Client: Which surface of the target does this nanobody cover? The target is an HMA domain-containing protein from Bacteria, possibly one domain of a longer protein. Both chains are numbered sequentially as shown.
Target sequence: MEQSKIVLLEVGGMSCGGCSANVKRILDSRPGVEYSSVDLSGGRAEVGYRPAETGPEALAAALARAGYAASVPPGGGAV
Starting nanobody: QVQLQESGGGLVQPGGSLRLSCAASGTSISNTPLGWYRQAPGKERELVASISHFDTPNYAESVEGRFTISRDNVKNTLYLQMNSLKPEDTAMYYCRDFRHNSWGQGTQVTVSS

This is the structural model for those sequences.
């Protein structure tokens, strides 16, 4: 039985469709991520994840390691 | 409380089509992240399609180009249009509401010659 949470991350460094596809690939490959949806024009990514396996800080760190600045906005990024 | 009821499954020949429905009650599905999962015998449940709070669809590689997820806010219903069905699509299909962590009971899809 899976428990999921949803976070909306602010993501910098996405200038084209190839960049947003790469961000989605990075997020989807993380342990505990069920899905992601990347909004290129808004500079955001919606991520459904299992909190027992990952969290917003780990997801932001994974993007940062790939060169995409990422943060959880104030107010928690609720969807 | 959120309730989800799937329907539209059945037996179909390879190359055929089915449309699954997931009727929601107890909440509006407007702007709700939703998904379709499937589980074949002996396998783990897998996500095949999702639709985000901003209406962006996403698909598993194995179904991309063949399946289409959509929602009807008037009928409060999520759909999965499945075209060009293959035997490997045989599974129990489940609707999921990611906001409320709710699941439907499932509808069986069987693709066999």
């Amino acid at each position: 039985m899976e428990q999921s949470k949803i976070v909306l991350l602010e993501v910098g460094g996405m200038s084209c469709g190839g960049c947003s596809a790469n961000v989605k690939r990075i997020l989807d490959s993380r342990p505990g991520v069920e899905y992601s949806s990347v909004d290129l024009s808004g500079g955001r990514a919606e991520v459904g994840y299992r909190p027992a396996e990952t969290g917003p800080e780990a997801l932001a760190a994974a993007l940062a390691r790939a060169g995409y600045a990422a943060s959880v906005p104030p107010g928690g990024g609720a969807v | 409380q959120v309730q989800l009821q799937e329907s539209g499954g059945g037996l179909v020949q390879p190359g055929g089509s089915l449309r699954l429905s997931c009727a929601a009650s107890g909440t509006s599905i407007s702007n709700t992240p939703l998904g379709w999962y499937r589980q074949a015998p002996g396998k783990e449940r897998e996500l095949v399609a999702s639709i985000s709070h901003f209406d962006t669809p996403n698909y598993a590689e194995s179904v991309e180009g063949r399946f289409t997820i959509s929602r009807d806010n008037v009928k409060n219903t999520l759909y999965l249009q499945m075209n060009s069905l293959k035997p490997e699509d045989t599974a129990m299909y489940y609707c999921r509401d990611f906001r409320h962590n709710s699941w439907g009971q499932g509808t069986q899809v069987t693709v066999s010659s």

Consultant: Mostly an exposed patch of strands: target I6, L8, E34, Y35, S37, D39 and E46, flanked by S4 and V79 in loops and K24 in a helix. It mixes greasy spots with acidic and polar ones. On the binder, CDR2 supplies H53 and F54 over the strands and N58 at K24. CDR3 brings R96 to S4 and E34, F98 to I6 and Y35, and N101 to S4. P33 in CDR1 rests on I6, E46 and V79. The structures and the verdicts on binding are both computed estimates of interface quality; no experiment stands behind them.

Client: Start with H53M in CDR2. Does the H53M mutant outperform the parent sequence at binding?

Consultant: Yes, it is predicted to outperform it. H53 packs on target L8, E46 and V79, with hydrogen bonds to E46 from both its backbone and its side chain. M53 keeps the packing and the backbone bond but gives up the side-chain one. F54 also loses its packing on S37, D39 and E46, while P33 gains Y35, F98 gains E34 and N101 gains Q3. A likely reason is that methionine's flexible, apolar side chain suits L8 and V79. H53M joins the parent sequence.

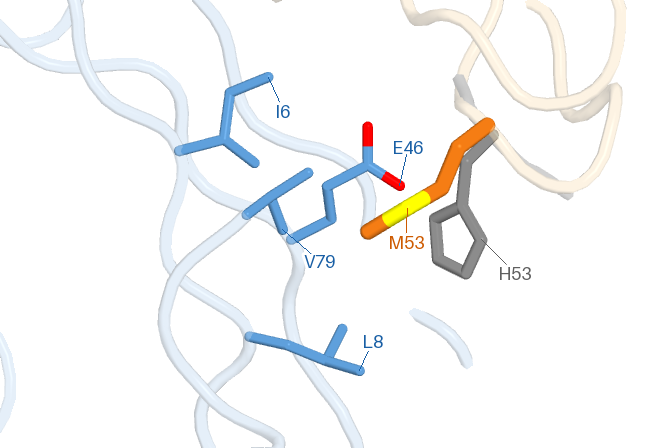
H53M in close-up, with the old side chain in gray, the new one in orange and target residues I6, L8, E46 and V79 in blue. The close-ups each come from a single predicted structure, whose polar contacts are dashed; the text counts only contacts that most of the models share.

Client: Next, N58P+F98Y, one edit in CDR2 and one in CDR3. Which direction does binding move?

Consultant: Downward, and by a large margin, in the prediction. In the parent sequence N58 packs on target K24, and F98 lies against E34 and Y35. For the mutant, the model settles on no trustworthy placement, so there are no new contacts to read. Proline's rigidity may disturb the CDR2 backbone, but the two edits can't be separated. The parent sequence stays as it was.

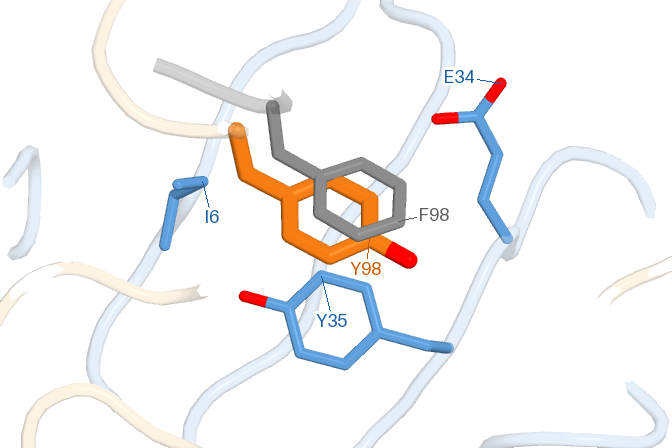
F98Y beside target residues I6, E34 and Y35.

Client: What about two tryptophans, P33W+F98W? Is the binder improved?

Consultant: It appears not; predicted binding worsens greatly. P33 packs on target I6 and Y35, and F98 on E34 and Y35, so both edits enlarge side chains over the same area. The modelled complex is again too uncertain to show where they go. Crowding is a plausible cause, though either tryptophan could be responsible. Neither is kept.

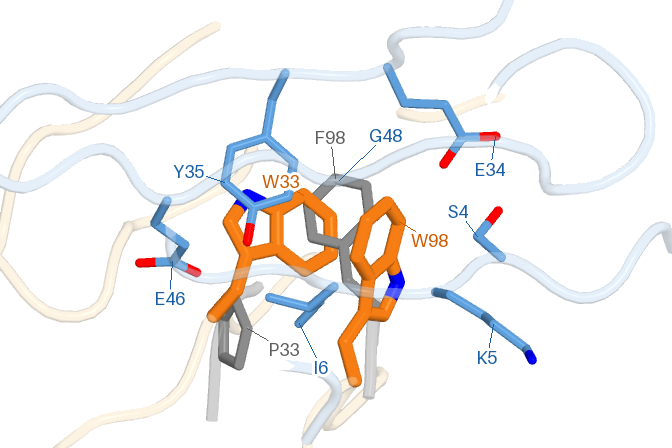
P33W and F98W near target residues I6, E34, Y35 and E46.

Client: Now S52Y+F98Y. Classify this mutant as affinity-enhancing, affinity-reducing or neutral toward the target.

Consultant: Affinity-reducing, by prediction, and strongly so. S52, in CDR2, only grazes target S37 and E46, while F98 packs on E34 and Y35. No reliable arrangement emerges for either tyrosine. The much larger side chain at 52 may not fit so close to the strands. F98Y has now appeared in two poor mutants, but never alone, so it is a suspect rather than a proven cause. The parent sequence still carries only H53M.

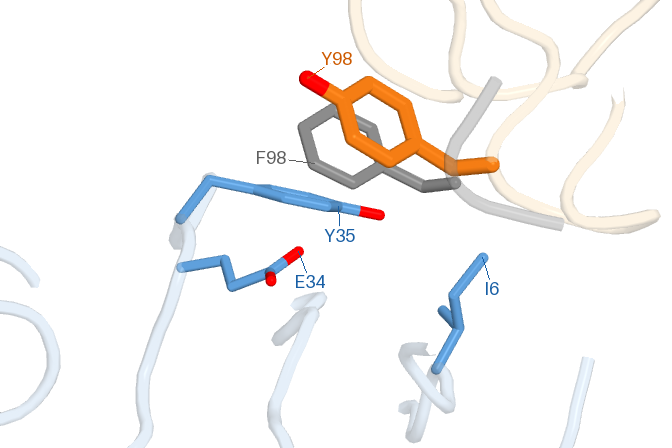
F98Y, again with target residues I6, E34 and Y35.

Client: Take P33G+N58D. Does this mutant outperform the parent sequence?

Consultant: Yes, it is predicted to outperform it. P33 packs on target I6 and Y35; G33 merely brushes I6, Y35 and E46. N58 packs on K24, whereas D58 forms a salt bridge with it, at the price of sitting near the like-charged D28. Elsewhere S50 packs on Y35, S52 gains a hydrogen bond to S37, and F54 regains S37. The new charge pairing with K24 probably helps, but the share owed to P33G is unknown. Both edits carry forward.

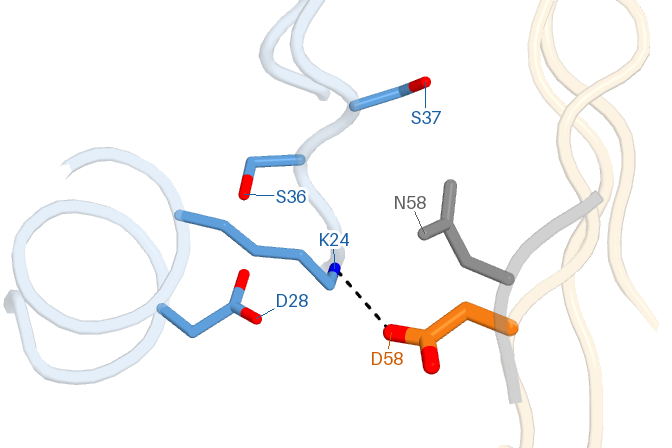
N58D near target residues K24, D28, S36 and S37.

Client: Then R96K+R99L, both in CDR3. Which direction does binding move?

Consultant: Nowhere; it stays flat in the prediction. R96 makes salt bridges with target E2 and E34 and a hydrogen bond to S4; K96 keeps only the bond to S4. R99 packs on V79 and its side chain bonds to that residue's backbone; L99 keeps just the packing. The contacts that survive may be the ones that matter, unless one edit offsets the other. With no gain, the parent sequence retains both arginines.

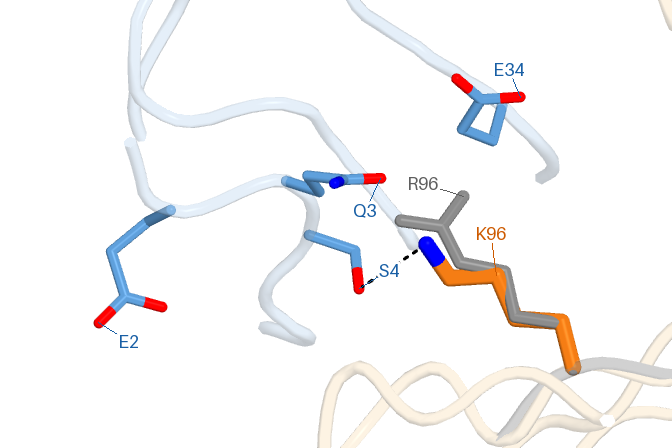
R96K beside target residues E2, Q3, S4 and E34.

Client: Consider T32R+D58Y. Is the binder improved?

Consultant: It appears not; predicted binding worsens greatly. T32, in CDR1, scarcely meets target I6, while D58 holds the salt bridge to K24. The mutant has no dependable modelled position, so the fate of either site is unclear. Tyrosine lacks the negative charge that pairs with K24, which may contribute, but T32R could equally be at fault. D58 and T32 stay.

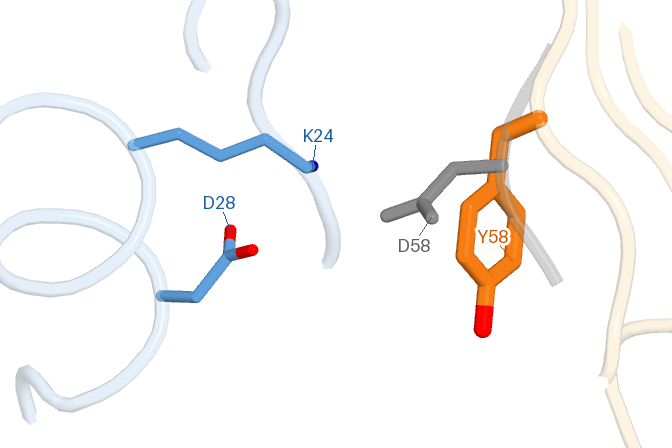
D58Y near target residues K24 and D28.

Client: And R96L+F98L, two leucines in CDR3? Affinity-enhancing, affinity-reducing or neutral?

Consultant: Affinity-reducing, by prediction, and strongly so. This time the contacts can be read. R96 loses its salt bridges with target E2 and E34 and its hydrogen bond to S4; L96 just grazes S4. L98 still packs on I6 and Y35 and adds S4, but loses E34 and the backbone bond to S4. N101 also drops a bond to S4. New contacts from Y37 to E34, and from R45 to E2 and S4, don't rescue the prediction. Leucine at 96 cannot hydrogen-bond through its side chain, a likely handicap, though F98L may share the blame. Both residues revert.

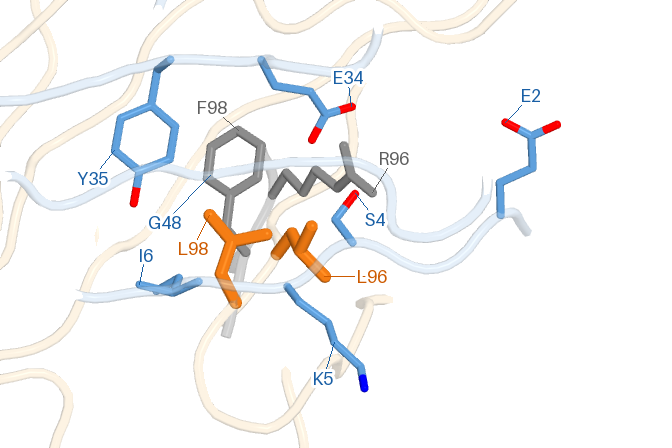
R96L and F98L around target residues E2, S4, I6, E34 and Y35.

Client: Try R99K by itself. Does it outperform the parent sequence?

Consultant: No, the two are predicted to perform alike. R99's side-chain hydrogen bond to the backbone of target V79 disappears, but K99 still packs on V79. F54 also loses its packing on S37 and E46 in this model. Packing on V79 seems to be enough at this position, which fits the flat result when R99L was paired with R96K. R99 remains.

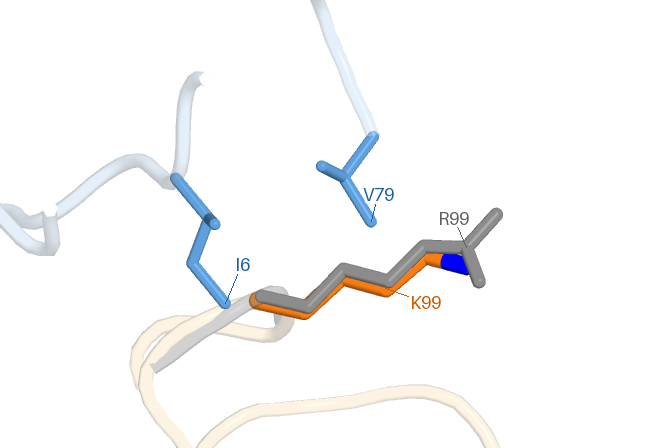
R99K beside target residues I6 and V79.

Client: S52V is another single edit. Which direction does binding move?

Consultant: Downward, and by a large margin, in the prediction. S52 hydrogen-bonds to target S37 in the parent sequence. Valine's side chain cannot make that bond, which is the likeliest problem, although the model offers no firm placement in which to check it. Because nothing else changes, the drop belongs to this edit. S52 is retained.

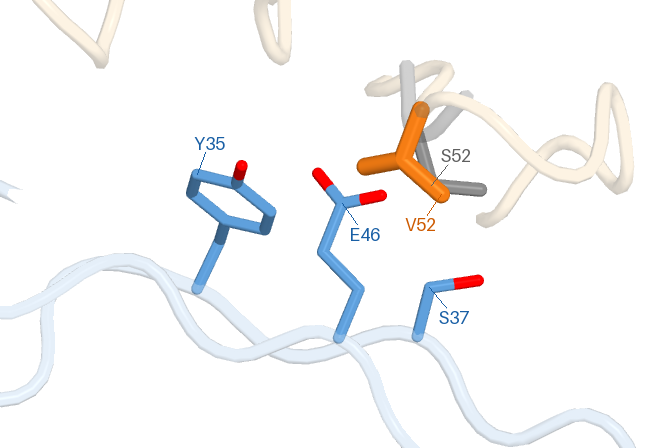
S52V near target residues Y35, S37 and E46.

Client: Now F54K+N101L. Is the binder improved?

Consultant: It appears not; predicted binding worsens greatly. F54 spreads over target S37, V38, D39, R44 and E46. N101 packs on Q3 and hydrogen-bonds to both the side chain and the backbone of S4. Once both are replaced, the model no longer commits to a binding position. Losing the broad aromatic ring at 54 is a reasonable suspect, but N101L also removes a polar side chain. Neither edit is carried forward.

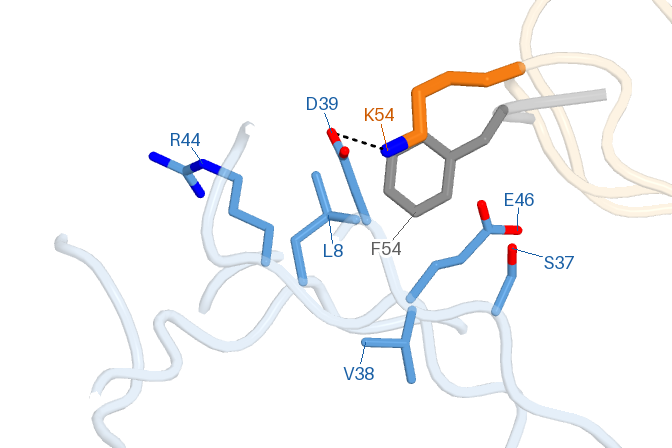
F54K over target residues L8, S37, V38, D39, R44 and E46.

Client: The same two positions, but F54L+N101Q. How would you classify it?

Consultant: Affinity-reducing, by prediction, and again strongly. The starting contacts are the same: F54 across the strands, N101 at target Q3 and S4. Here 54 stays apolar and 101 stays polar, yet the modelled complex is still unreliable. That is consistent with a need for the ring at 54, but position 101 changed both times, so the point is unproven. The parent sequence is unchanged.

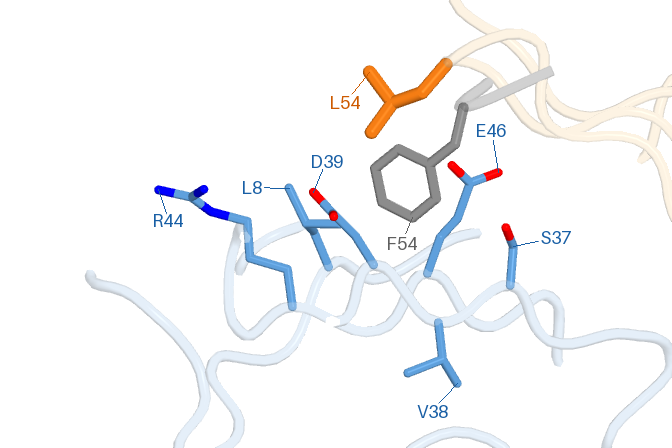
F54L over target residues L8, S37, V38, D39, R44 and E46.

Client: Next, S52A+F98G. Does this mutant outperform the parent sequence?

Consultant: No, it is predicted to underperform badly. S52 bonds to target S37. F98 packs on I6, E34 and Y35 and makes a backbone hydrogen bond to S4. Both edits strip side chains back, and no credible complex results. Alanine, like valine, cannot bond to S37, so S52A might be enough to cause the fall, but F98G removes a whole ring as well. Both original residues stay.

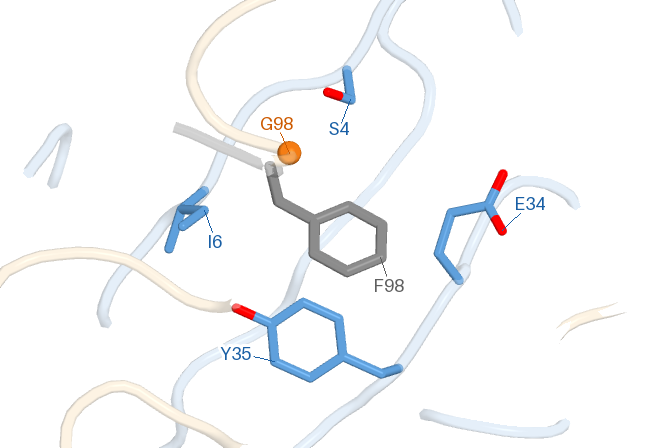
F98G laid onto the earlier design's pose, with target residues S4, I6, E34 and Y35.

Client: T32Q+R99Y pairs CDR1 with CDR3. Which direction does binding move?

Consultant: Downward, and by a large margin, in the prediction. T32 barely reaches target I6, and R99 packs on V79 while bonding to its backbone. The mutant's placement can't be trusted, and the old contacts don't explain so large a fall: R99K loses the same hydrogen bond without harm. Which edit is responsible stays open, and neither is kept.

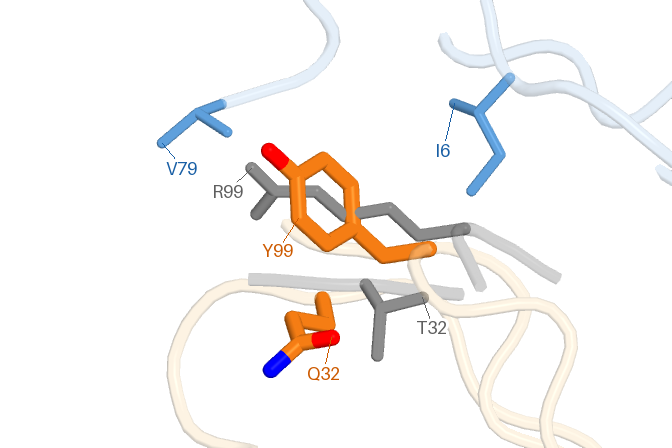
T32Q and R99Y near target residues I6 and V79.

Client: Consider T56H+N101S. Is the binder improved?

Consultant: It appears so, by prediction. T56, in CDR2, hardly touches target S37; H56 hydrogen-bonds to S37 and, through its side chain, to the backbone of V38. S101 keeps N101's packing on Q3 and its bond to the backbone of S4, adds packing on S4, and gives up the bond to the S4 side chain. R96 loses its salt bridge with E34. Histidine's larger polar side chain probably accounts for the new bonds at 56, but the gain can't be divided between the edits. Both join the parent sequence.

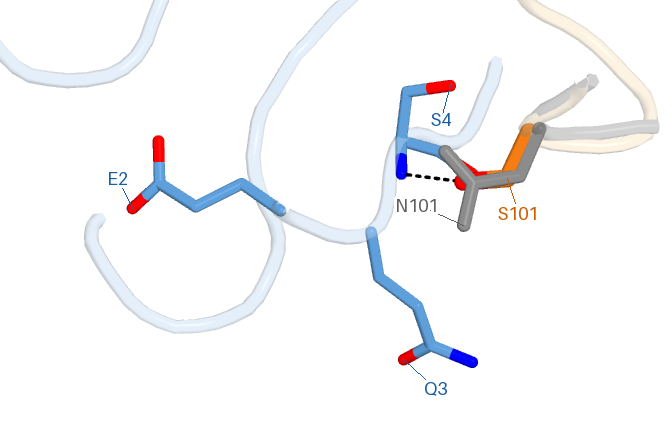
N101S beside target residues E2, Q3 and S4.

Client: Now S52G+F54L. Affinity-enhancing, affinity-reducing or neutral?

Consultant: Affinity-reducing, by prediction, and strongly so. G52 loses the hydrogen bond to target S37. L54 gives up F54's spread over S37, V38, D39, R44 and E46 for packing on L8 and a backbone bond to E46. H56 loses its side-chain bonds to S37 and V38, though its backbone now bonds to S37 and it packs on D39. Y37 drops its bond to E34, while R96 regains its salt bridge there. Leucine's smaller, non-aromatic side chain may be too little at 54, but S52G is an equally live suspect. Both edits are dropped.

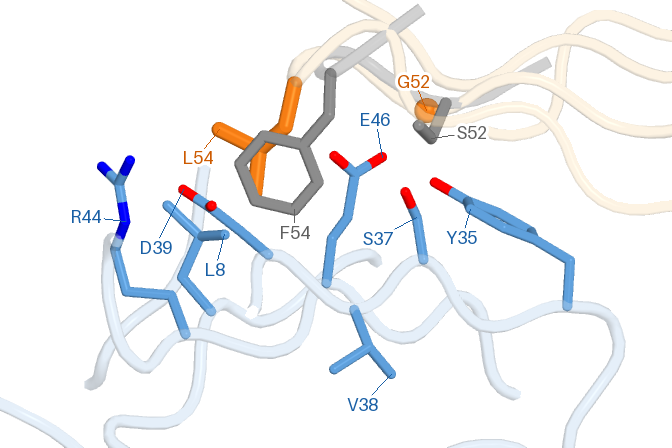
S52G and F54L near target residues Y35, S37, V38, D39, R44 and E46.

Client: And M53Y+H56N, both in CDR2. Does this mutant outperform the parent sequence?

Consultant: No, it is predicted to underperform badly. Y53 keeps the backbone bond to target E46 and packing on E46 and V79, but loses L8. N56 keeps the bond to S37 and loses the one to V38's backbone. F54 picks up L8 but leaves V38, and S101 no longer packs on S4. Asparagine's shorter side chain may explain the lost V38 bond; how much each edit costs is unresolved. M53 and H56 stay.

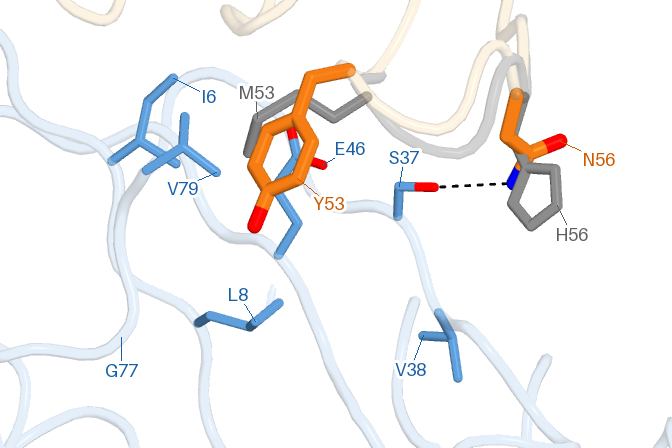
M53Y and H56N around target residues L8, S37, V38, E46 and V79.

Client: Which sequence stands as the overall best?

Consultant: The T56H+N101S mutant, which also carries H53M, P33G and N58D. It is predicted to bind far better than the starting nanobody.
Best design: QVQLQESGGGLVQPGGSLRLSCAASGTSISNTGLGWYRQAPGKERELVASISMFDHPDYAESVEGRFTISRDNVKNTLYLQMNSLKPEDTAMYYCRDFRHSSWGQGTQVTVSS

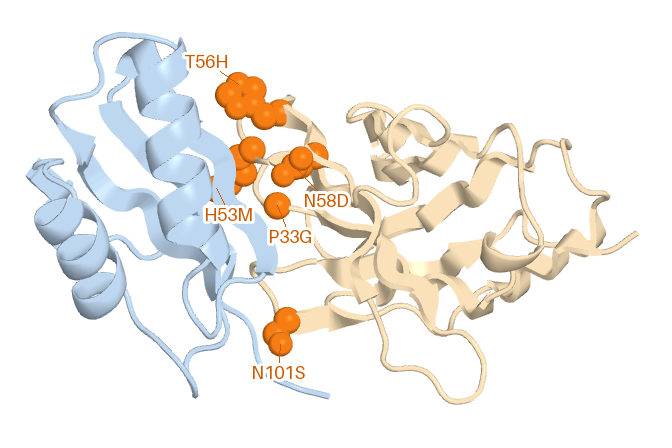
The whole complex, with the target in pale blue, the nanobody in pale orange and the side chains that differ from the start as orange spheres.

Client: So what does this target want from a binder?

Consultant: The predictions favor a CDR2 that matches the strands closely. Keep serine at 52, small and able to bond to target S37; S52V alone is predicted to be very costly. At 53, a flexible apolar methionine suits L8 and V79 better than histidine, and tyrosine looks risky. Keep the phenylalanine at 54 across S37 to E46: lysine and leucine both appear only in poor mutants, always with a partner edit. Histidine at 56 can reach S37 and V38, and an acid at 58 can pair with K24 despite D28 nearby.

In CDR3, keep F98 against I6, E34 and Y35; every replacement tried sits in a poor mutant, though never alone. At 96, favor a side chain that can hydrogen-bond to S4: lysine is tolerated alongside R99L, while leucine is suspect. At 101, a small polar serine serves S4 well. Position 99 is more forgiving, since lysine costs nothing, but tyrosine is doubtful.

In CDR1, glycine at 33 is compatible with the best design and tryptophan is best avoided. T32 is better left alone, although its few contacts don't show why. Above all, avoid bulk or lost hydrogen bonding at 52, and be wary of giving up the aromatic rings at 54 and 98.